Engineer: The target is small ribosomal subunit protein eS17, from TACK group archaea. The site is mostly helical, with an acidic loop at the chain's end.

Target: MGKIRPRYIKRAAEELISLYGDKASKDFEANKELVNAVAKVPSKRIRNKIAGYVTHVVRMESEEASEEAPRLEEVEE

Starting antibody Fv: VH: QVQLVQSGAEVKKPGASVKVSCKASGYTFRKRAMHWVRQAPGQGLEWMGYINPEFDLAKYNEKFRGKATMTSDTSASTAYMELSSLRSDDTAVYYCARAGNSYISFAYWGQGTTVTVSS VL: DIVMTQSPSTLSASVGDRVTITCKASQDILNFLAWYQQKPGKAPKLLISDASKLASGVPSRFSGSGSGTEFTLTISSLQPDDFATYFCQQTLQLPFTFGQGTKLEIK

Computed backbone of the complex, before any changes:
Amino acid sequence: MGKIRPRYIKRAAEELISLYGDKASKDFEANKELVNAVAKVPSKRIRNKIAGYVTHVVRMESEEASEEAPRLEEVEE
Amino acid sequence: QVQLVQSGAEVKKPGASVKVSCKASGYTFRKRAMHWVRQAPGQGLEWMGYINPEFDLAKYNEKFRGKATMTSDTSASTAYMELSSLRSDDTAVYYCARAGNSYISFAYWGQGTTVTVSS
Amino acid sequence: DIVMTQSPSTLSASVGDRVTITCKASQDILNFLAWYQQKPGKAPKLLISDASKLASGVPSRFSGSGSGTEFTLTISSLQPDDFATYFCQQTLQLPFTFGQGTKLEIK
């Protein structure tokens, strides 16, 4: 088994999110279980890296949603 | 509400190509994969592949590699599937489909596009 | 590829009957199993996801059970609207494969 490039990890995580994104979460341990269930990966180390990237993406998307202002409801002051 | 509206029926001769469209509305198009499923006359359903519009990344069922090309136009909220080198056994109804919000299963389907290949 | 095998291929039943359709997977798919209903000329409609979770708007007479390699769809009291073809689909790994279908006909 040769070196696993960061691009492989990124692509695997993106595919998982594209297919199973509704099951992905901010919880790293839950994402490890998801990767184990739906993906064939070479090792636990690679599984953990994929789950870590999935967790990172989900957290980033959550922060982007928070930074996008909800509709303002203060118009009627 | 999510809606998927497909292009109209096509009649083609062997050797031609066809491009089926699937216009999406009611959600953020680039954030969800679009899947394609075919159903030959009197047959079951076959998953063909998906396009991920955010990354312009397509993944195919090996059976349809080289036959189908899946693309998208995010500005038009439209997914496309092109079938090349058509043969009579490509005659089928082709559906676009999207997973549900809480489920991986396909909650939303286009109305289907009938492609008929005859000499 | 994971092979999904449905039985029976055709089922004749009367309004009010309890019907059961079986789906077997060629390998363990956990609970990653969906059921669809399809009427002639129409797109499939999702009934059940994750083996047992009823989709929005689906009548409670539909239920799903099973895990691993064997799954069932049950209609507790058949209604006229339920005469259709039913498909299972595994959603664990690509390619997402469907069963061959079960046609439910009025007796």

Analyst: All structures and outcomes here are computed, not measured. Numbering runs sequentially along each chain. H: and L: mark the binder's heavy and light chains, and target residues have no prefix.

Engineer: The start has no reliable pose, so the contacts of H:N52 in CDR-H2 are unknown. Would H:N52L hurt how it sticks?

Analyst: No, likely no real effect on predicted binding. Leucine rests against E15, but the start remains the working design.

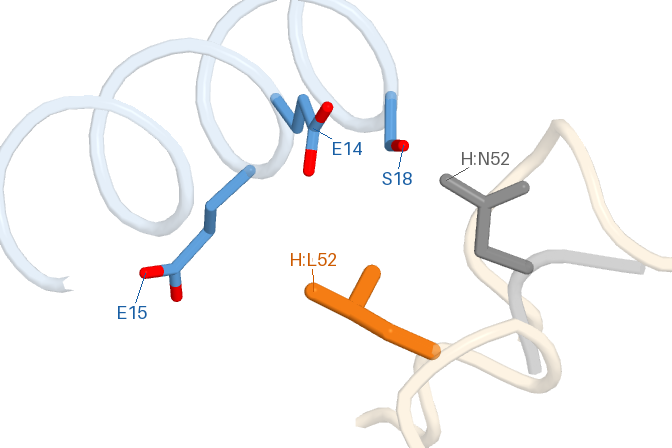
H:N52L near E14, E15 and S18, with the old side chain gray, the new one orange and target residues blue. In every panel, a dashed line is a polar contact in that particular model; the text counts only contacts that most of the models share.

Engineer: L:L94 in CDR-L3 has no known partners either. Would ordering L:L94K give me a better binder?

Analyst: No, a worse one is predicted. The pose stays uncertain, so contacts cannot say why.

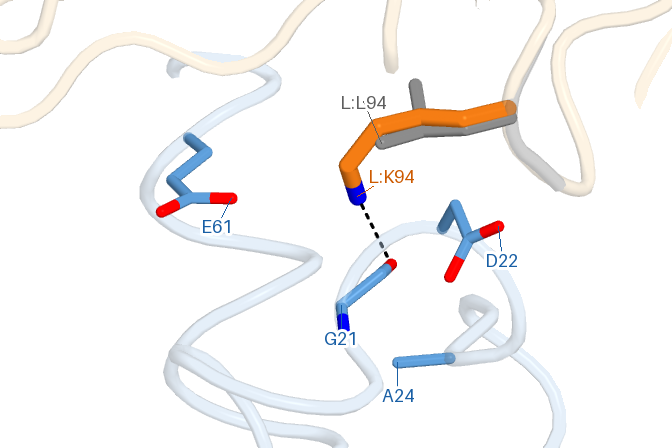
L:L94K with G21, D22, A24 and E61, the old binder laid onto the new pose.

Engineer: Could L:Q93M, at the equally unplaced position next door, weaken the interaction?

Analyst: Yes, it is expected to. This mutant also lacks a dependable pose to interpret.

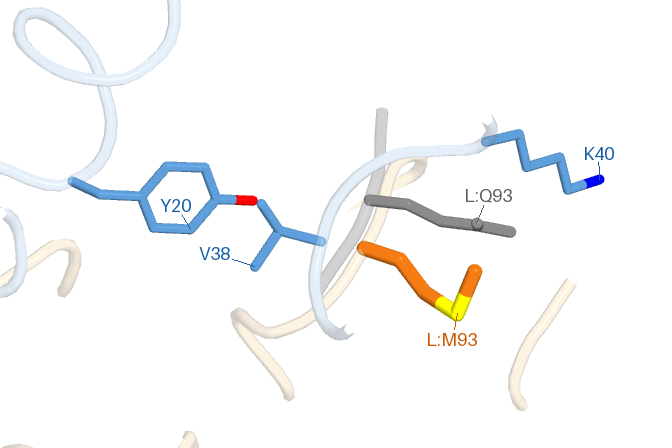
L:Q93M with Y20, V38 and K40.

Engineer: Back at H:N52, would H:N52S hurt binding?

Analyst: No, it is predicted to help, actually, and joins the working design. Serine hydrogen-bonds to S18. Its short hydroxyl side chain probably fits there better than the larger asparagine or leucine.

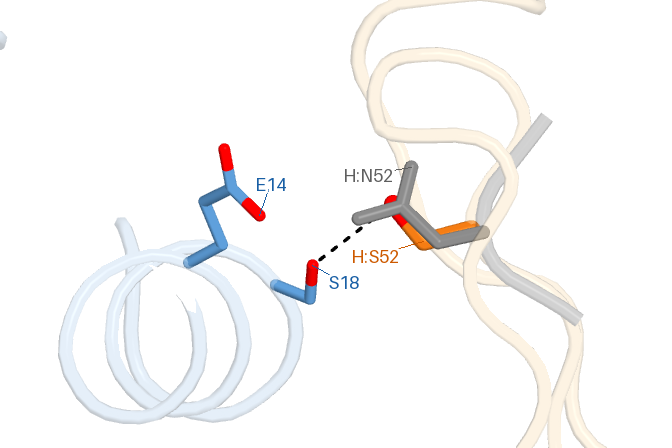
H:N52S with E14 and S18.

Engineer: H:H35 in CDR-H1 grazes L19, and H:I104 in CDR-H3 lies against Y20 and K23. Would ordering H:H35N+H:I104F improve my binder?

Analyst: No, it is predicted to be far worse, with no trustworthy pose. Either replacement could be responsible.

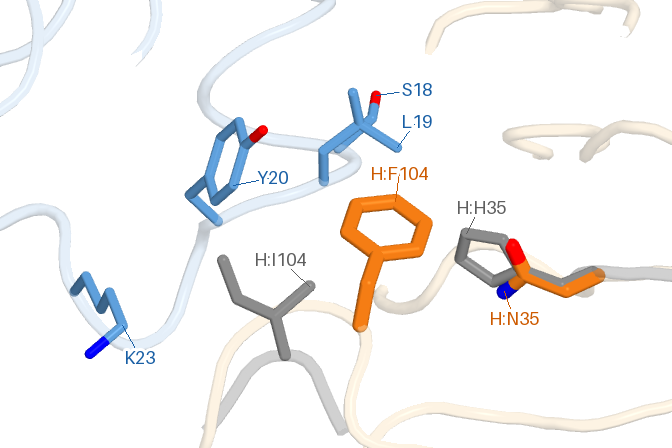
H:H35N+H:I104F laid onto the earlier design's pose, with S18, L19, Y20 and K23.

Engineer: H:E54 in CDR-H2 sits near the like-charged E61, and L:T91 in CDR-L3 brushes Y20. Could H:E54Y+L:T91S weaken the interaction?

Analyst: Unlikely; modelled binding stays similar, so the pair is not kept. Tyrosine meets I17 and E61, while serine has no stable partner. The pose shifts: H:R30 replaces H:K31 in a salt bridge to E61, and contacts with S18 grow while others with R11 and E15 disappear. These trades may cancel.

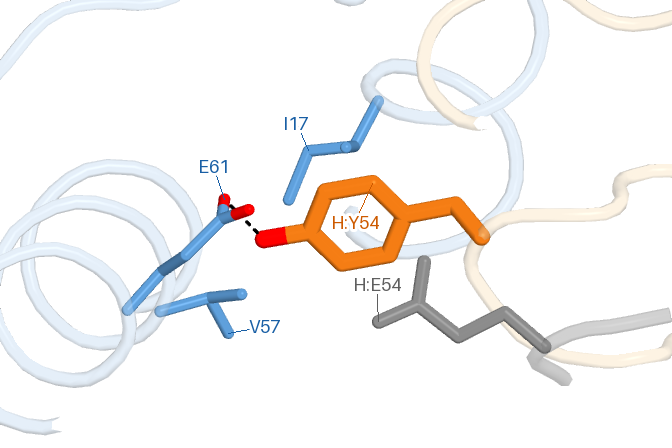
H:E54Y with I17, V57 and E61.

Engineer: H:L57 in CDR-H2 leans on E14 and E15. Would H:L57I+L:T91S, again changing the threonine by Y20, hurt binding?

Analyst: No, it is predicted to help greatly, and both are carried forward. Isoleucine keeps the same partners, L:S91 makes a backbone hydrogen bond to Y20, and L:F32 takes over from L:F96 against that ring. Isoleucine may fit the helix better, or Y20 may be better seated, but neither replacement appears alone to settle the credit.

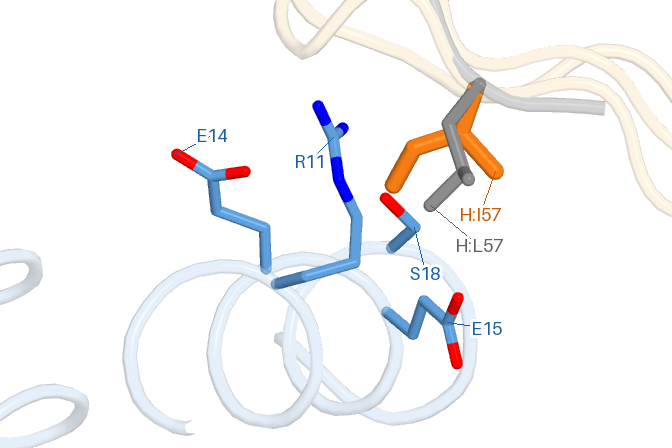
H:L57I with R11, E14, E15 and S18.

Engineer: H:E54 still faces E61. Would ordering H:E54R give me a better binder?

Analyst: No, a far worse one is predicted. Arginine does form a salt bridge with E61, but H:K31 loses its bridge to E64, and H:F55 its backbone hydrogen bond to R11. The disruption seems to outweigh the new charge pair.

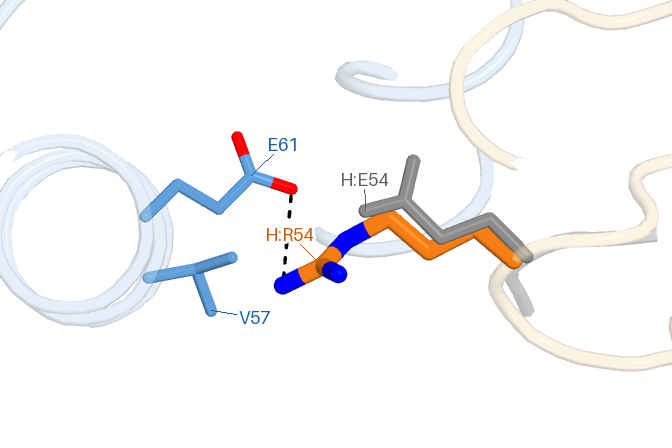
H:E54R with V57 and E61.

Engineer: L:L30 in CDR-L1 touches A37. Could L:L30V weaken the interaction?

Analyst: Yes, weaker binding is expected. Valine makes no lasting contact and the pose moves, perhaps because it is too short to reach A37.

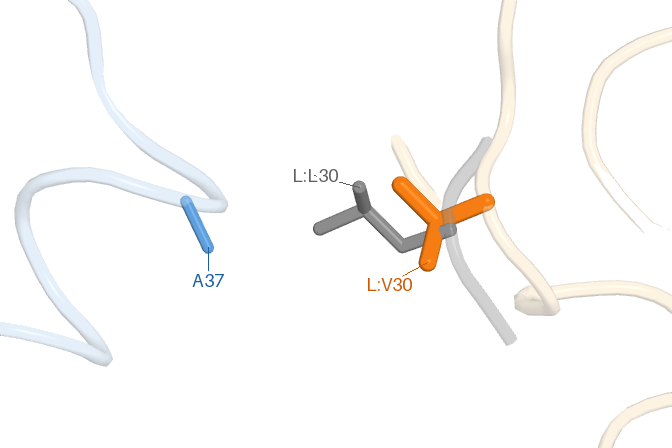
L:L30V with A37.

Engineer: H:Y103 in CDR-H3 only skims D22. Would H:Y103R hurt binding?

Analyst: Yes, it's predicted to hurt. Arginine makes a backbone hydrogen bond to D22 but no salt bridge. The contacts don't explain the decline.

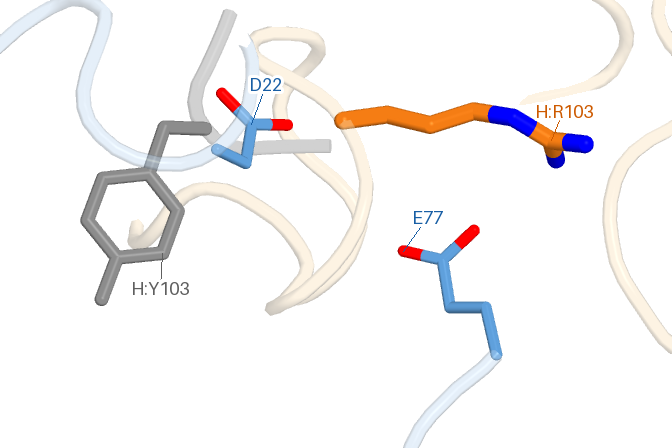
H:Y103R with D22 and E77, the old binder laid onto the new pose.

Engineer: H:I104 still rests on Y20 and K23. Would ordering H:I104H improve on what I have?

Analyst: Yes, it is a better binder by prediction and becomes the working design. Histidine keeps both partners, and H:Y103 gains a backbone hydrogen bond to D22, although L:D50 now approaches that like charge. A polar ring may suit this charged patch better than isoleucine does.

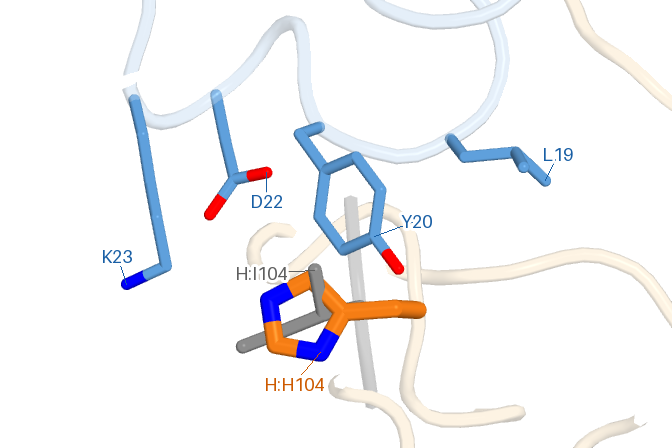
H:I104H with L19, Y20, D22 and K23.

Engineer: H:K59 in CDR-H2 forms a salt bridge with E15, and H:H104 contacts Y20 and K23. Could H:K59H+H:H104Q weaken the interaction?

Analyst: Unlikely; it is computed to stay similar, and the working design stands. H:H59 hydrogen-bonds to E15, H:Q104 to D22 and the L19 backbone, and H:A58 gains a backbone bond to R11. These may offset the lost salt bridge.

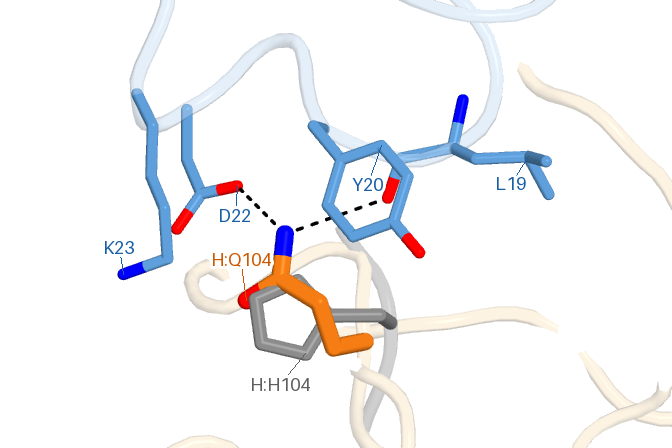
H:H104Q with L19, Y20, D22 and K23.

Engineer: H:A99 in CDR-H3 has no consistent target contact. Would H:A99G hurt binding?

Analyst: No, it is expected to help, and it is kept. Glycine has no regular partner either, so contacts offer no explanation. It might let the loop adopt a more suitable shape.

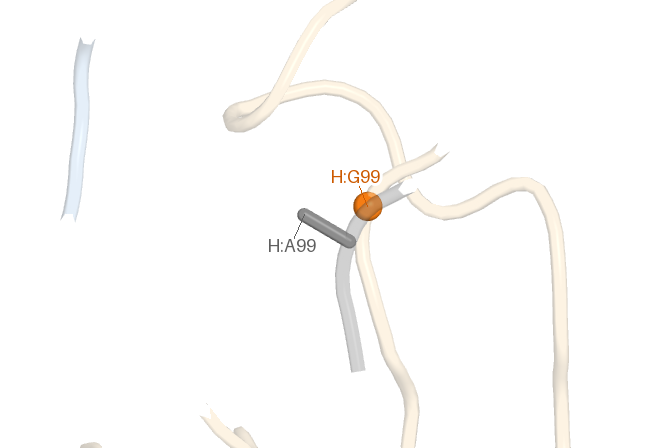
H:A99G, with no target residue close enough to draw.

Engineer: H:F55 in CDR-H2 covers E14 and I17. Would ordering H:F55Y give me a better binder?

Analyst: No, an equivalent one is predicted, so phenylalanine stays. Tyrosine keeps E14 and loses I17, while H:E54 no longer sits close to E61. Less repulsion may balance less packing.

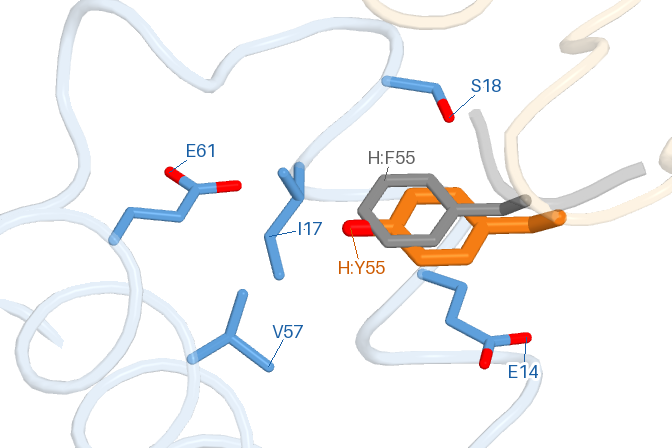
H:F55Y with E14, I17, S18, V57 and E61.

Engineer: H:R98 in CDR-H3 just reaches E76. Could H:R98Y weaken the interaction?

Analyst: Unlikely; predicted binding is similar, and the mutant is not adopted. Tyrosine finds no steady partner. H:Y50 gains contact with S18, and H:Y103 trades its D22 hydrogen bond for contact with L19. The arginine's charge apparently contributes little.

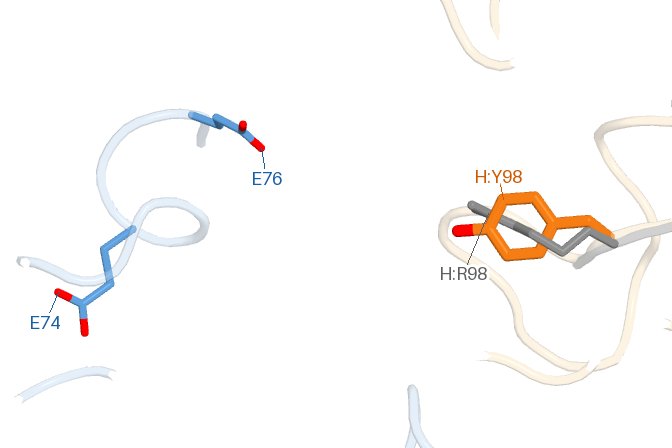
H:R98Y with E74 and E76.

Engineer: Which design comes out best overall?

Analyst: The one carrying H:N52S+H:L57I+H:A99G+H:I104H+L:T91S. It is predicted to bind far better than the start, with a confidently modelled interface.

Its sequence: VH: QVQLVQSGAEVKKPGASVKVSCKASGYTFRKRAMHWVRQAPGQGLEWMGYISPEFDIAKYNEKFRGKATMTSDTSASTAYMELSSLRSDDTAVYYCARGGNSYHSFAYWGQGTTVTVSS VL: DIVMTQSPSTLSASVGDRVTITCKASQDILNFLAWYQQKPGKAPKLLISDASKLASGVPSRFSGSGSGTEFTLTISSLQPDDFATYFCQQSLQLPFTFGQGTKLEIK

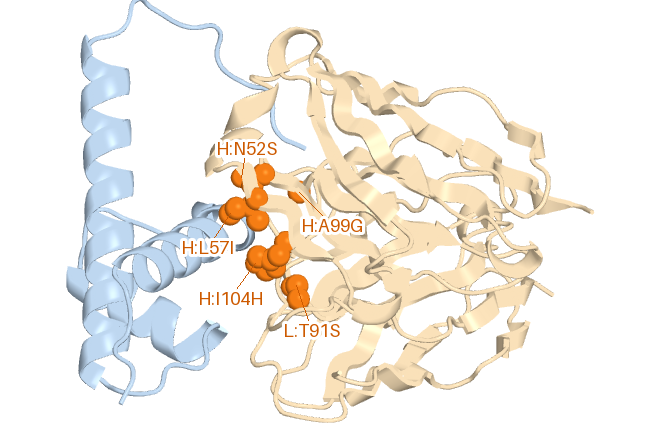
The final complex, target pale blue and binder pale orange, with side chains that differ from the start as orange spheres.

Engineer: What does this target want from a binder?

Analyst: Along the helix from R11 to S18, the predictions favor a close-fitting CDR-H2: small, polar H:S52 bonding to S18, an aromatic ring at H:55, hydrophobic H:I57, and a polar partner for E15 at H:59. L19 is covered by H:Y50, L:L94 and L:F96. Y20 takes backbone hydrogen bonds from L:S91 and L:L92 and meets the rings of L:F32, H:Y103 and the polar H:H104. L:D50 pairs with K23, while H:N101 and H:Y108 hold E77. Glycine is preferred to alanine at H:99.

The predictions disfavor shortening L:L30, the pair H:H35N+H:I104F and, in the starting design, L:Q93M. They also discourage adding positive charge just because the site is acidic: H:E54R, H:Y103R and L:L94K all fare worse.